# Substitutions in an antibody Fv modeled against a Bacteroidota IPExxxVDY family protein

Target sequence: MSAKITLDFVAYSDIAVLAVCAPMRDYRFIWHINNDLQYSFAQEPPFSWFHKKLKADYEFALFTCPNHEDIVILSNRNENVLLVPKLATVDFFIVFTDSADPKEVALWKNTLQKIQGVTLITQLQGKQLDDFQTILSDIEAQETERKKAEKQERKGF

Starting Fv: VH: QVQLQQSGAEVKKPGESLKISCEASGYSFRSYLRGWVRQMPGKGLEWMGIIYPRAGETRYSPPFQGQVTITADRSITTAYLEWSSLKASDTAMYYCARVKSSFNNKVFVPWGQGTLVTVSS VL: DIQMTQSPDSLAVSLGERATINCESSQTLLLRFINTNLLAWYQQKPGQPPKLLISWADNRYSGVPDRFSGSGSGTSFTLTISSLQAEDVAVYYCQQTFEEPSTFGQGTRLEIK

Predicted starting complex, target first:
Amino acid sequence: MSAKITLDFVAYSDIAVLAVCAPMRDYRFIWHINNDLQYSFAQEPPFSWFHKKLKADYEFALFTCPNHEDIVILSNRNENVLLVPKLATVDFFIVFTDSADPKEVALWKNTLQKIQGVTLITQLQGKQLDDFQTILSDIEAQETERKKAEKQERKGF
Amino acid sequence: QVQLQQSGAEVKKPGESLKISCEASGYSFRSYLRGWVRQMPGKGLEWMGIIYPRAGETRYSPPFQGQVTITADRSITTAYLEWSSLKASDTAMYYCARVKSSFNNKVFVPWGQGTLVTVSS
Amino acid sequence: DIQMTQSPDSLAVSLGERATINCESSQTLLLRFINTNLLAWYQQKPGQPPKLLISWADNRYSGVPDRFSGSGSGTSFTLTISSLQAEDVAVYYCQQTFEEPSTFGQGTRLEIK
């Protein structure tokens, strides 16, 4: 059974998502973010997502920043598998999870557009955001499960 | 739609310890940055410090460094402000606020209702 | 630390008139790589916690009436209330958000004349 969440109370209301077309490796994109925007994004354990059609789990790179915990950077690609298939040309998502103001999003977009290799940046609207409610919920669930597993390992020594 | 609920008013004597709380409710992915602000009676706002729970860091304004301890619980939905030994000069209103952080810009929105701490000898 | 000085300390303005509050910082609040000033304004009505009015020096926060506007750059900033209303009676604080520790101005008390 795939991870599906139906919520009447949208847990992540007021999210904003920048969809970035930047054909480069994730470590290079993150380096540009940190260098040019003065952030400290670091790689987390990857996001695991079950592909119903392919009947397998795929991992997508996930990045967070300690001083900006409400922003997540997520890869749309694992080789030829897409996290959001409808957005096939997008390489990275920048997810603002906590009432991002339009000024913040605009500053990010303006700075990212200057990065060599970034070809297009689009802010997602309307139904395009629906997938991210499930994605964010699953990220939190997986973090919780990893913390449980780490605690069990320590006890097993 | 984050809402902050602070613990109730406290009346204490000098030398006593105290730990007051600030609980966040309303769904927000990983957005639990909390700051504390002191307002002495009839005075202005004083930035005390901010906790970054996932980074495990706390930043204090110099007057408060070593004078109070800001912590958060493991769920990171509740932040605390703690004194090991209260002074009469600690009598004040203490506000917690959610910190909205973008680039260097760290603003307080929303604020808790405040916790009045009275320390009298 | 960056020092924030407000002027005047108190101000009385007639209903419907313009109120102007000034805030001066001891150093620039312009973050050059994004060309944006890092200053906020808060309103504290009697018996209430503060509320955010303006961030980024001139960016009105959601739900804040149009009569509130922020301006200025570098070290000198202004909060303007274009047509004072009775509910605007409050103490107003500026805050530099350029560096930690952050600091507030001493406050400006606004009253109806």
């Amino acid at each position: 059974m795939s991870a599906k969440i139906t919520l009447d109370f949208v847990a992540y209301s007021d999210i904003a998502v920048l969809a970035v077309c930047a054909p480069m490796r994730d470590y290079r994109f993150i380096w540009h973010i940190n260098n040019d925007l003065q952030y400290s994004f670091a790689q987390e354990p990857p996001f695991s997502w079950f592909h119903k059609k392919l009947k397998a789990d795929y991992e997508f790179a996930l990045f967070t920043c300690p001083n900006h915990e409400d922003i997540v950077i997520l890869s749309n690609r694992n080789e030829n598998v897409l996290l959001v298939p409808k957005l096939a040309t997008v390489d990275f998502f920048i997810v603002f999870t906590d009432s991002a103001d339009p000024k913040e999003v605009a500053l990010w977009k303006n700075t990212l557009q200057k990065i060599q290799g970034v070809t297009l940046i689009t802010q997602l609207q309307g139904k395009q955001l629906d997938d991210f409610q499930t994605i964010l919920s699953d990220i939190e669930a997986q973090e919780t499960e990893r913390k449980k597993a780490e605690k069990q390992e320590r006890k097993g020594f | 739609q984050v809402q902050l609920q602070q613990s109730g008013a406290e009346v204490k004597k000098p030398g006593e310890s105290l730990k007051i709380s600030c609980e966040a409710s309303g769904y927000s992915f990983r957005s639990y940055l909390r700051g504390w602000v002191r307002q002495m009676p009839g005075k202005g706002l004083e930035w005390m410090g901010i906790i970054y729970p996932r980074a495990g860091e706390t930043r204090y304004s110099p007057p408060f460094q070593g004078q109070v301890t800001i912590t958060a619980d493991r769920s990171i939905t509740t932040a605390y402000l703690e004194w090991s030994s209260l002074k009469a000069s600690d009598t004040a209103m203490y506000y917690c606020a959610r910190v909205k952080s973008s680039f260097n810009n760290k603003v307080f929105v929303p604020w808790g209702q405040g916790t009045l701490v009275t320390v009298s000898s | 630390d960056i020092q924030m000085t407000q002027s005047p300390d108190s101000l009385a303005v007639s209903l419907g008139e313009r109120a102007t509050i000034n805030c001066e910082s001891s150093q620039t609040l312009l973050l050059r790589f994004i060309n944006t000033n890092l200053l906020a304004w808060y309103q504290q009505k009697p018996g209430q916690p503060p509320k955010l009015l303006i961030s980024w020096a001139d960016n009105r926060y959601s739900g804040v009436p149009d009569r509130f506007s922020g301006s200025g750059s570098g070290t000198s900033f202004t909060l303007t209330i274009s047509s004072l209303q009775a509910e605007d009676v409050a103490v107003y604080y500026c805050q530099q958000t350029f560096e930690e520790p952050s600091t507030f101005g001493q406050g400006t008390r606004l009253e109806i004349k």

The site combined acidic residues (Glu69, Asp98, Glu104, Glu143) with two hydrophobic patches. In the starting design, heavy-chain Phe29 occupied the patch around Val72 and Ile139, and heavy-chain Phe103 the one around Leu37 and Trp108.

All structures were modeled, and every binding effect is a prediction drawn from them. Numbering is sequential along each chain, and residues without a chain label belong to the target. The incumbent is the best design so far.

## Round 1

A variant carrying heavy-chain tyrosine 27 to phenylalanine, phenylalanine 29 to tyrosine and serine 102 to arginine was predicted to be a weaker binder than the starting design. Heavy-chain Tyr29 hydrogen-bonded to Glu143 but lost packing against Val72, Thr97, Leu136 and Ile139. That loss may have outweighed the salt bridges from heavy-chain Arg102 to Asp70 and Glu104.

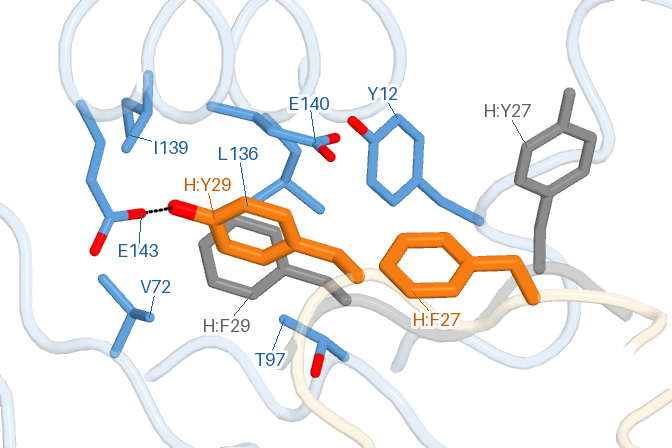
Heavy-chain phenylalanine 29 to tyrosine and tyrosine 27 to phenylalanine near Tyr12, Val72 and Glu143, with old side chains gray, new ones orange and target residues blue. Throughout, dashed lines are the polar contacts of just the one model drawn; the text goes by what most predictions agree on, which may be fewer bonds.

## Round 2

Incorporating heavy-chain tyrosine 27 to leucine and lysine 100 to tyrosine, with light-chain isoleucine 34 to tyrosine, sharply reduced predicted affinity. No reliable complex emerged. Removing the charge of heavy-chain Lys100, which had paired with Glu104, was one possible cause.

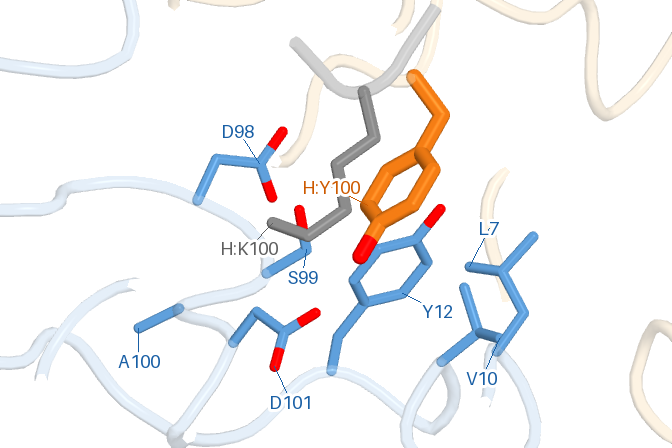
Heavy-chain lysine 100 to tyrosine near Asp98, Ser99 and Asp101.

## Round 3

Heavy-chain serine 31 to threonine and arginine 54 to leucine, with light-chain threonine 36 to isoleucine, had a neutral influence on modeled binding. Heavy-chain Leu54 still packed against Glu69 but could not form the arginine's salt bridges to Glu44 and Glu143, suggesting that these were dispensable.

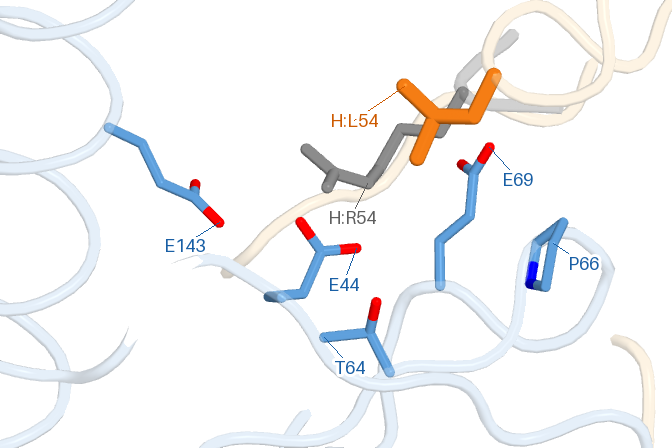
Heavy-chain arginine 54 to leucine near Glu44, Glu69 and Glu143.

## Round 4

With heavy-chain phenylalanine 29 to serine and arginine 98 to serine, plus light-chain tryptophan 56 to phenylalanine, binding was expected to fall far below the incumbent's. Neither serine held a stable contact, so both the hydrophobic packing and a salt bridge to Asp98 disappeared. Light-chain Phe56 retained packing but lacked the indole's hydrogen bond to Asp101.

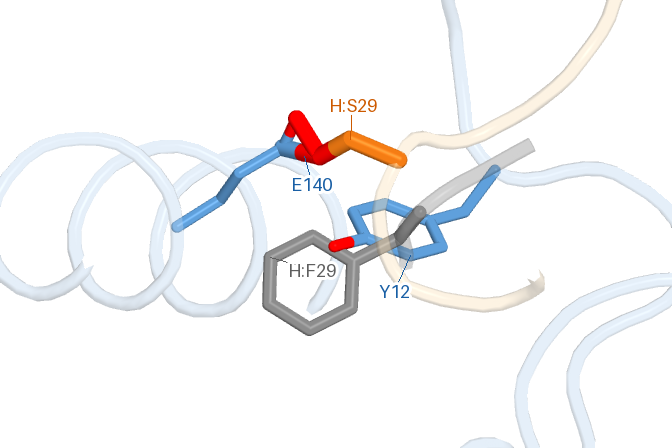
Heavy-chain phenylalanine 29 to serine near Tyr12 and Glu140, with the old binder superimposed on the new pose.

## Round 5

Predicted affinity following heavy-chain tyrosine 27 to tryptophan, phenylalanine 29 to tryptophan and serine 101 to threonine was maintained. Unlike the earlier tyrosine, heavy-chain Trp29 kept contact with Val72 and Ile139, which may explain why it was tolerated. Heavy-chain Thr101 packed against His68 where serine had hydrogen-bonded.

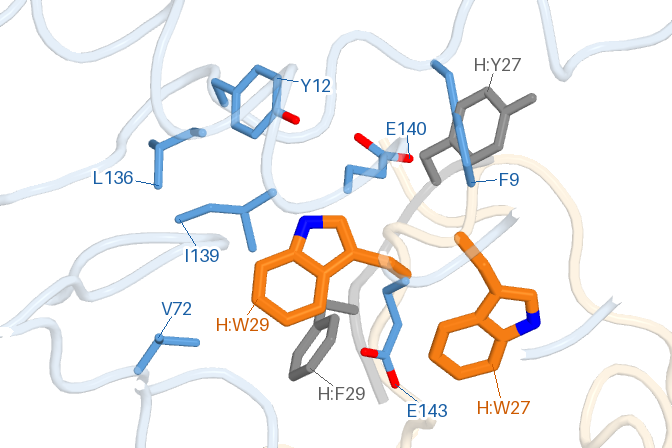
Heavy-chain phenylalanine 29 and tyrosine 27, each to tryptophan, near Phe9, Val72 and Ile139, with the old binder superimposed on the new pose.

## Round 6

The light-chain isoleucine 34 to valine variant was computed to be weaker than the incumbent. Valine still packed against Leu107, but the salt bridge between heavy-chain Lys100 and Glu104 was lost. The shorter side chain may have seated the loop differently.

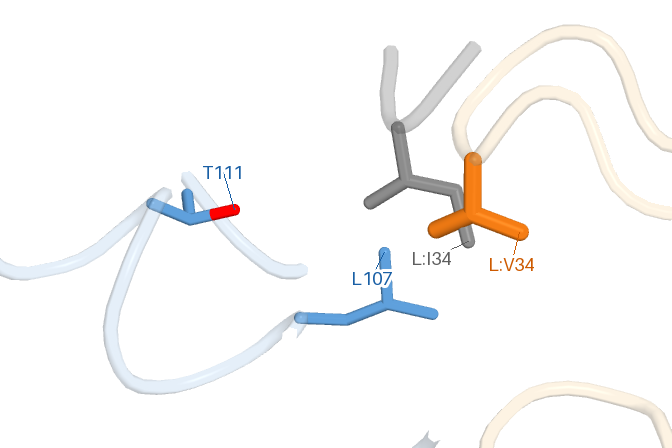
Light-chain isoleucine 34 to valine near Leu107 and Thr111.

## Round 7

Introducing heavy-chain lysine 100 to arginine and lysine 106 to tyrosine, with light-chain phenylalanine 33 to asparagine, greatly lowered predicted affinity. The complex could not be placed with confidence. Arginine preserved the charge, so its larger head group, or the loss of light-chain Phe33 packing against Leu37 and Gln38, might have contributed.

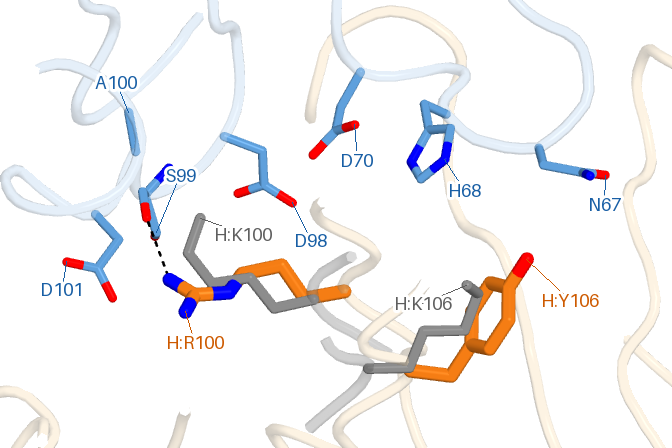
Heavy-chain lysine 100 to arginine and lysine 106 to tyrosine near His68, Asp70 and Asp98.

## Round 8

Heavy-chain tyrosine 27 to serine, proline 53 to valine and serine 102 to glycine neither favored nor disfavored modeled binding. Heavy-chain Tyr27 packing against Ala11 and the hydrogen bond from heavy-chain Ser102 to Glu104 both disappeared, so neither seemed essential.

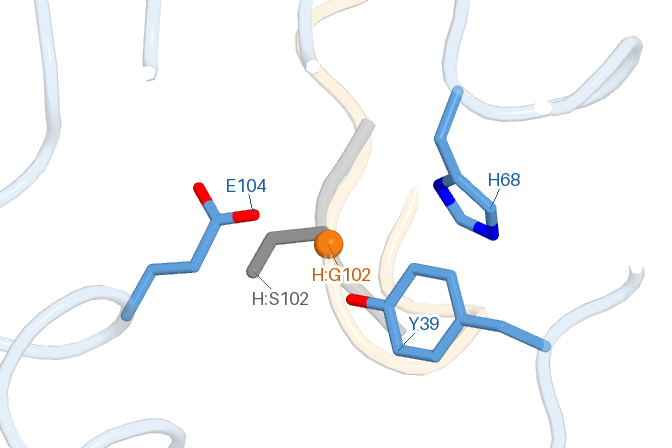
Heavy-chain serine 102 to glycine near Tyr39, His68 and Glu104.

## Round 9

Once heavy-chain serine 101 to leucine and light-chain phenylalanine 33 to leucine and glutamate 99 to glutamine were included, binding was expected to decrease. Heavy-chain Leu101 exchanged a hydrogen bond to His68 for packing, as threonine had without an overall penalty. Light-chain Leu33 no longer reached Leu37, perhaps the costlier change.

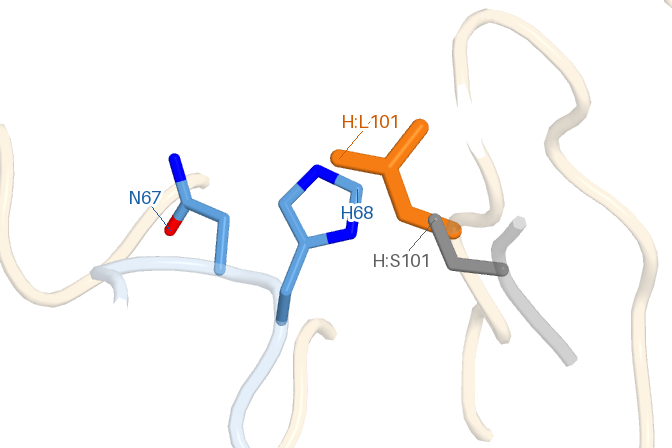
Heavy-chain serine 101 to leucine near Asn67 and His68.

## Round 10

Computed affinity after heavy-chain phenylalanine 29 to histidine and phenylalanine 103 to isoleucine, with light-chain aspartate 58 to proline, dropped steeply. No dependable pose was obtained. Both phenylalanines that had filled the hydrophobic patches were gone, along with a salt bridge to Lys103, so the individual costs could not be separated.

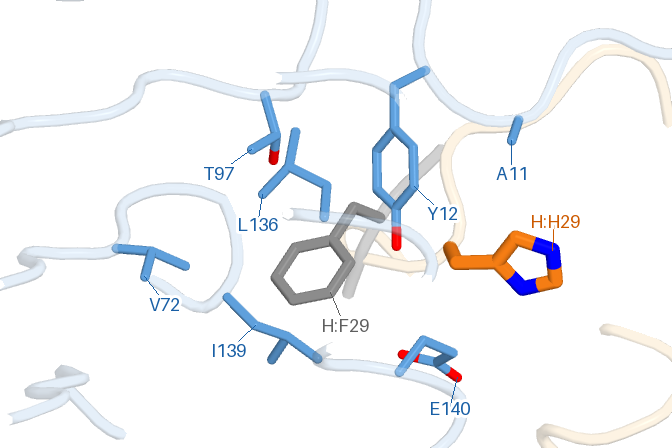
Heavy-chain phenylalanine 29 to histidine near Tyr12, Val72 and Ile139.

## Round 11

The heavy-chain serine 102 to threonine variant was predicted to be a much weaker binder. Threonine kept the hydrogen bond and packing with Glu104, leaving the size of the loss unexplained by contacts. Since glycine had been tolerated, β-branching may have strained this part of CDR-H3.

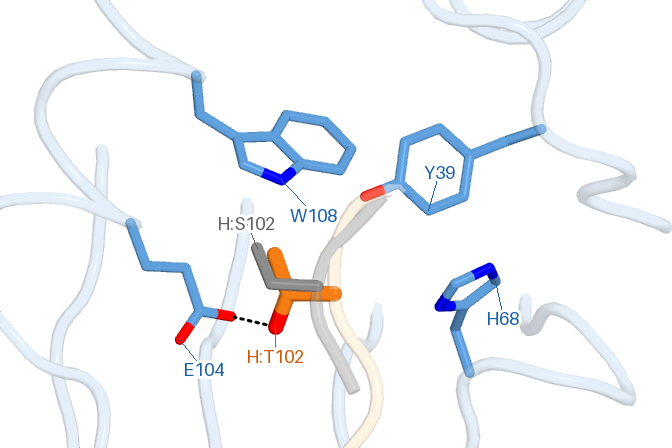
Heavy-chain serine 102 to threonine near Tyr39, Glu104 and Trp108.

## Round 12

Incorporating heavy-chain arginine 98 to tyrosine severely reduced predicted affinity. The neutral ring only grazed Asp70 and Asp98, forfeiting the salt bridge to the latter, while heavy-chain Phe29 lost contact with Thr97's backbone and Leu136. Consistent with round 4, this acidic region appeared to need a positive partner.

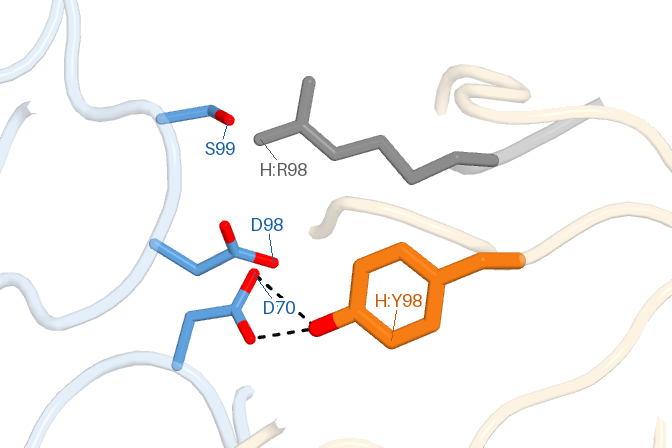
Heavy-chain arginine 98 to tyrosine near Asp70, Asp98 and Ser99.

## Round 13

Light-chain threonine 36 to serine had no appreciable influence on modeled binding. Both side chains merely brushed Lys103 and Leu107, so the methyl group probably contributed little.

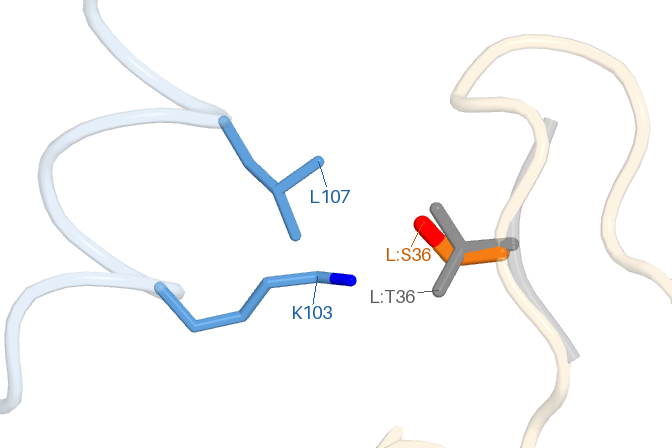
Light-chain threonine 36 to serine near Lys103 and Leu107.

## Round 14

With light-chain serine 102 to leucine, binding was expected to increase, and this variant replaced the starting design as incumbent. Neither residue made steady contact with the target, and salt bridges to Glu44 and Lys103 were lost elsewhere. The contacts did not explain the gain, which may have arisen indirectly through CDR-L3.

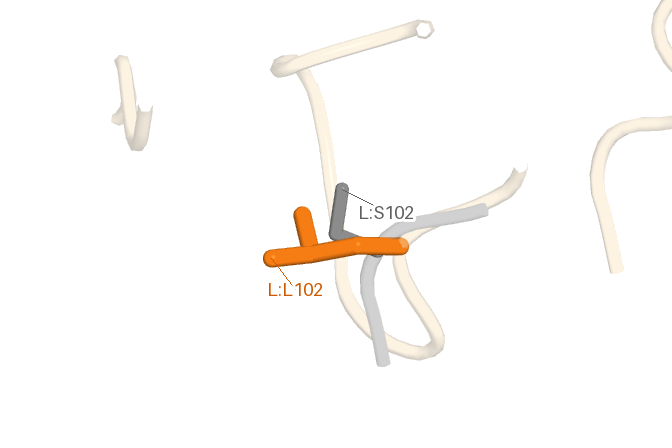
Light-chain serine 102 to leucine, with no target residue near enough to be shown.

## Round 15

Predicted affinity following heavy-chain tyrosine 32 to proline and alanine 55 to glutamate, with light-chain asparagine 59 to serine, increased, and all three were carried forward. Light-chain Ser59 packed against Lys103, which asparagine had only skimmed. The heavy-chain replacements made little direct contact, but heavy-chain Leu33 and Lys100 gained packing against Asn67 and Asp70, respectively, suggesting that the loops had resettled.

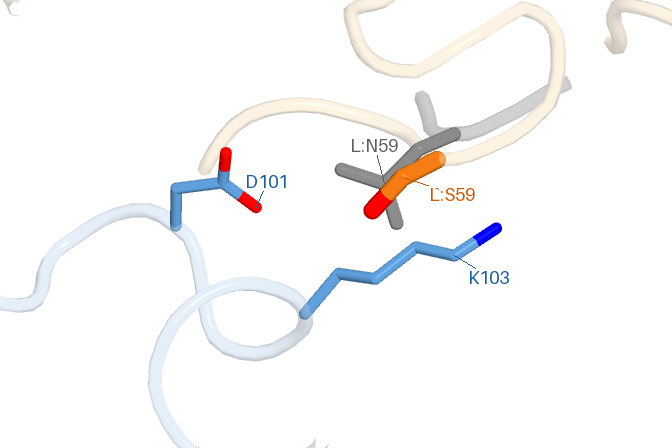
Light-chain asparagine 59 to serine near Asp101 and Lys103.

## Round 16

The variant with heavy-chain serine 28 to histidine, leucine 33 to valine and serine 101 to isoleucine was predicted to be stronger and became the incumbent. Heavy-chain His28 traded a hydrogen bond to the Thr97 backbone for one to Glu140 and packed against Val10 and Tyr12. Heavy-chain Val33 maintained contact with Asn67, while heavy-chain Ile101 kept a backbone hydrogen bond to His68 and added packing. The extra contact surface plausibly helped, although no substitution was tested alone.

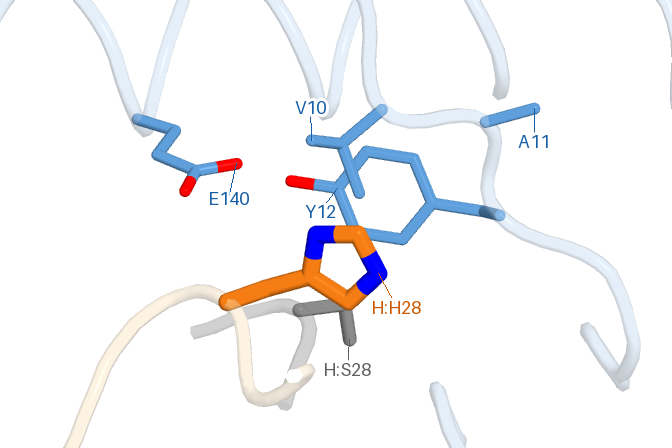
Heavy-chain serine 28 to histidine near Val10, Tyr12 and Glu140, with the old binder superimposed on the new pose.

## Final design and target preferences

The best design combined the substitutions from rounds 14, 15 and 16. It had a confidently modeled interface and was predicted to bind far better than the starting Fv.

Final Fv: VH: QVQLQQSGAEVKKPGESLKISCEASGYHFRSPVRGWVRQMPGKGLEWMGIIYPREGETRYSPPFQGQVTITADRSITTAYLEWSSLKASDTAMYYCARVKISFNNKVFVPWGQGTLVTVSS VL: DIQMTQSPDSLAVSLGERATINCESSQTLLLRFINTNLLAWYQQKPGQPPKLLISWADSRYSGVPDRFSGSGSGTSFTLTISSLQAEDVAVYYCQQTFEEPLTFGQGTRLEIK

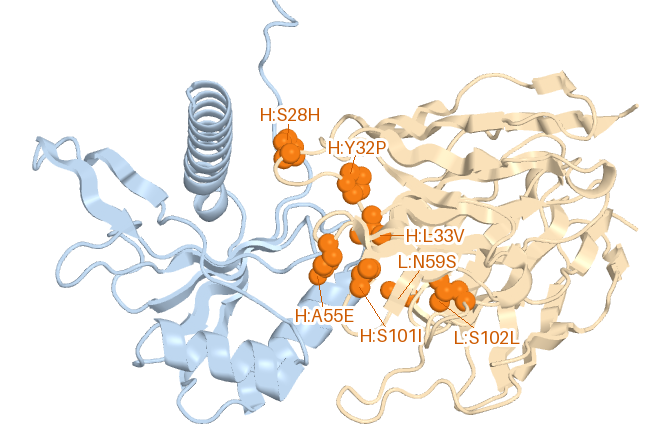
The final complex, with the target pale blue, the binder pale orange and side chains differing from the start as orange spheres.

The predictions favored a large, mostly nonpolar aromatic at heavy-chain position 29, against Val72 and Ile139, and arginine at heavy-chain position 98, which ultimately paired with Glu69, Asp70 and Asp98. Light-chain position 34, against Leu107, did better with isoleucine than valine. Heavy-chain Lys100 (against Asp70 and Glu104), heavy-chain Phe103 (against Leu37 and Trp108) and light-chain Phe33 (against Leu37) also appeared worth keeping, although each was changed only in combination.

Predicted gains came with light-chain Leu102 and with sets of substitutions that added packing against Val10, Tyr12, His68 and Lys103. The models argued against small or more polar residues at heavy-chain position 29, loss of charge at heavy-chain position 98, and threonine in place of the small serine at heavy-chain position 102.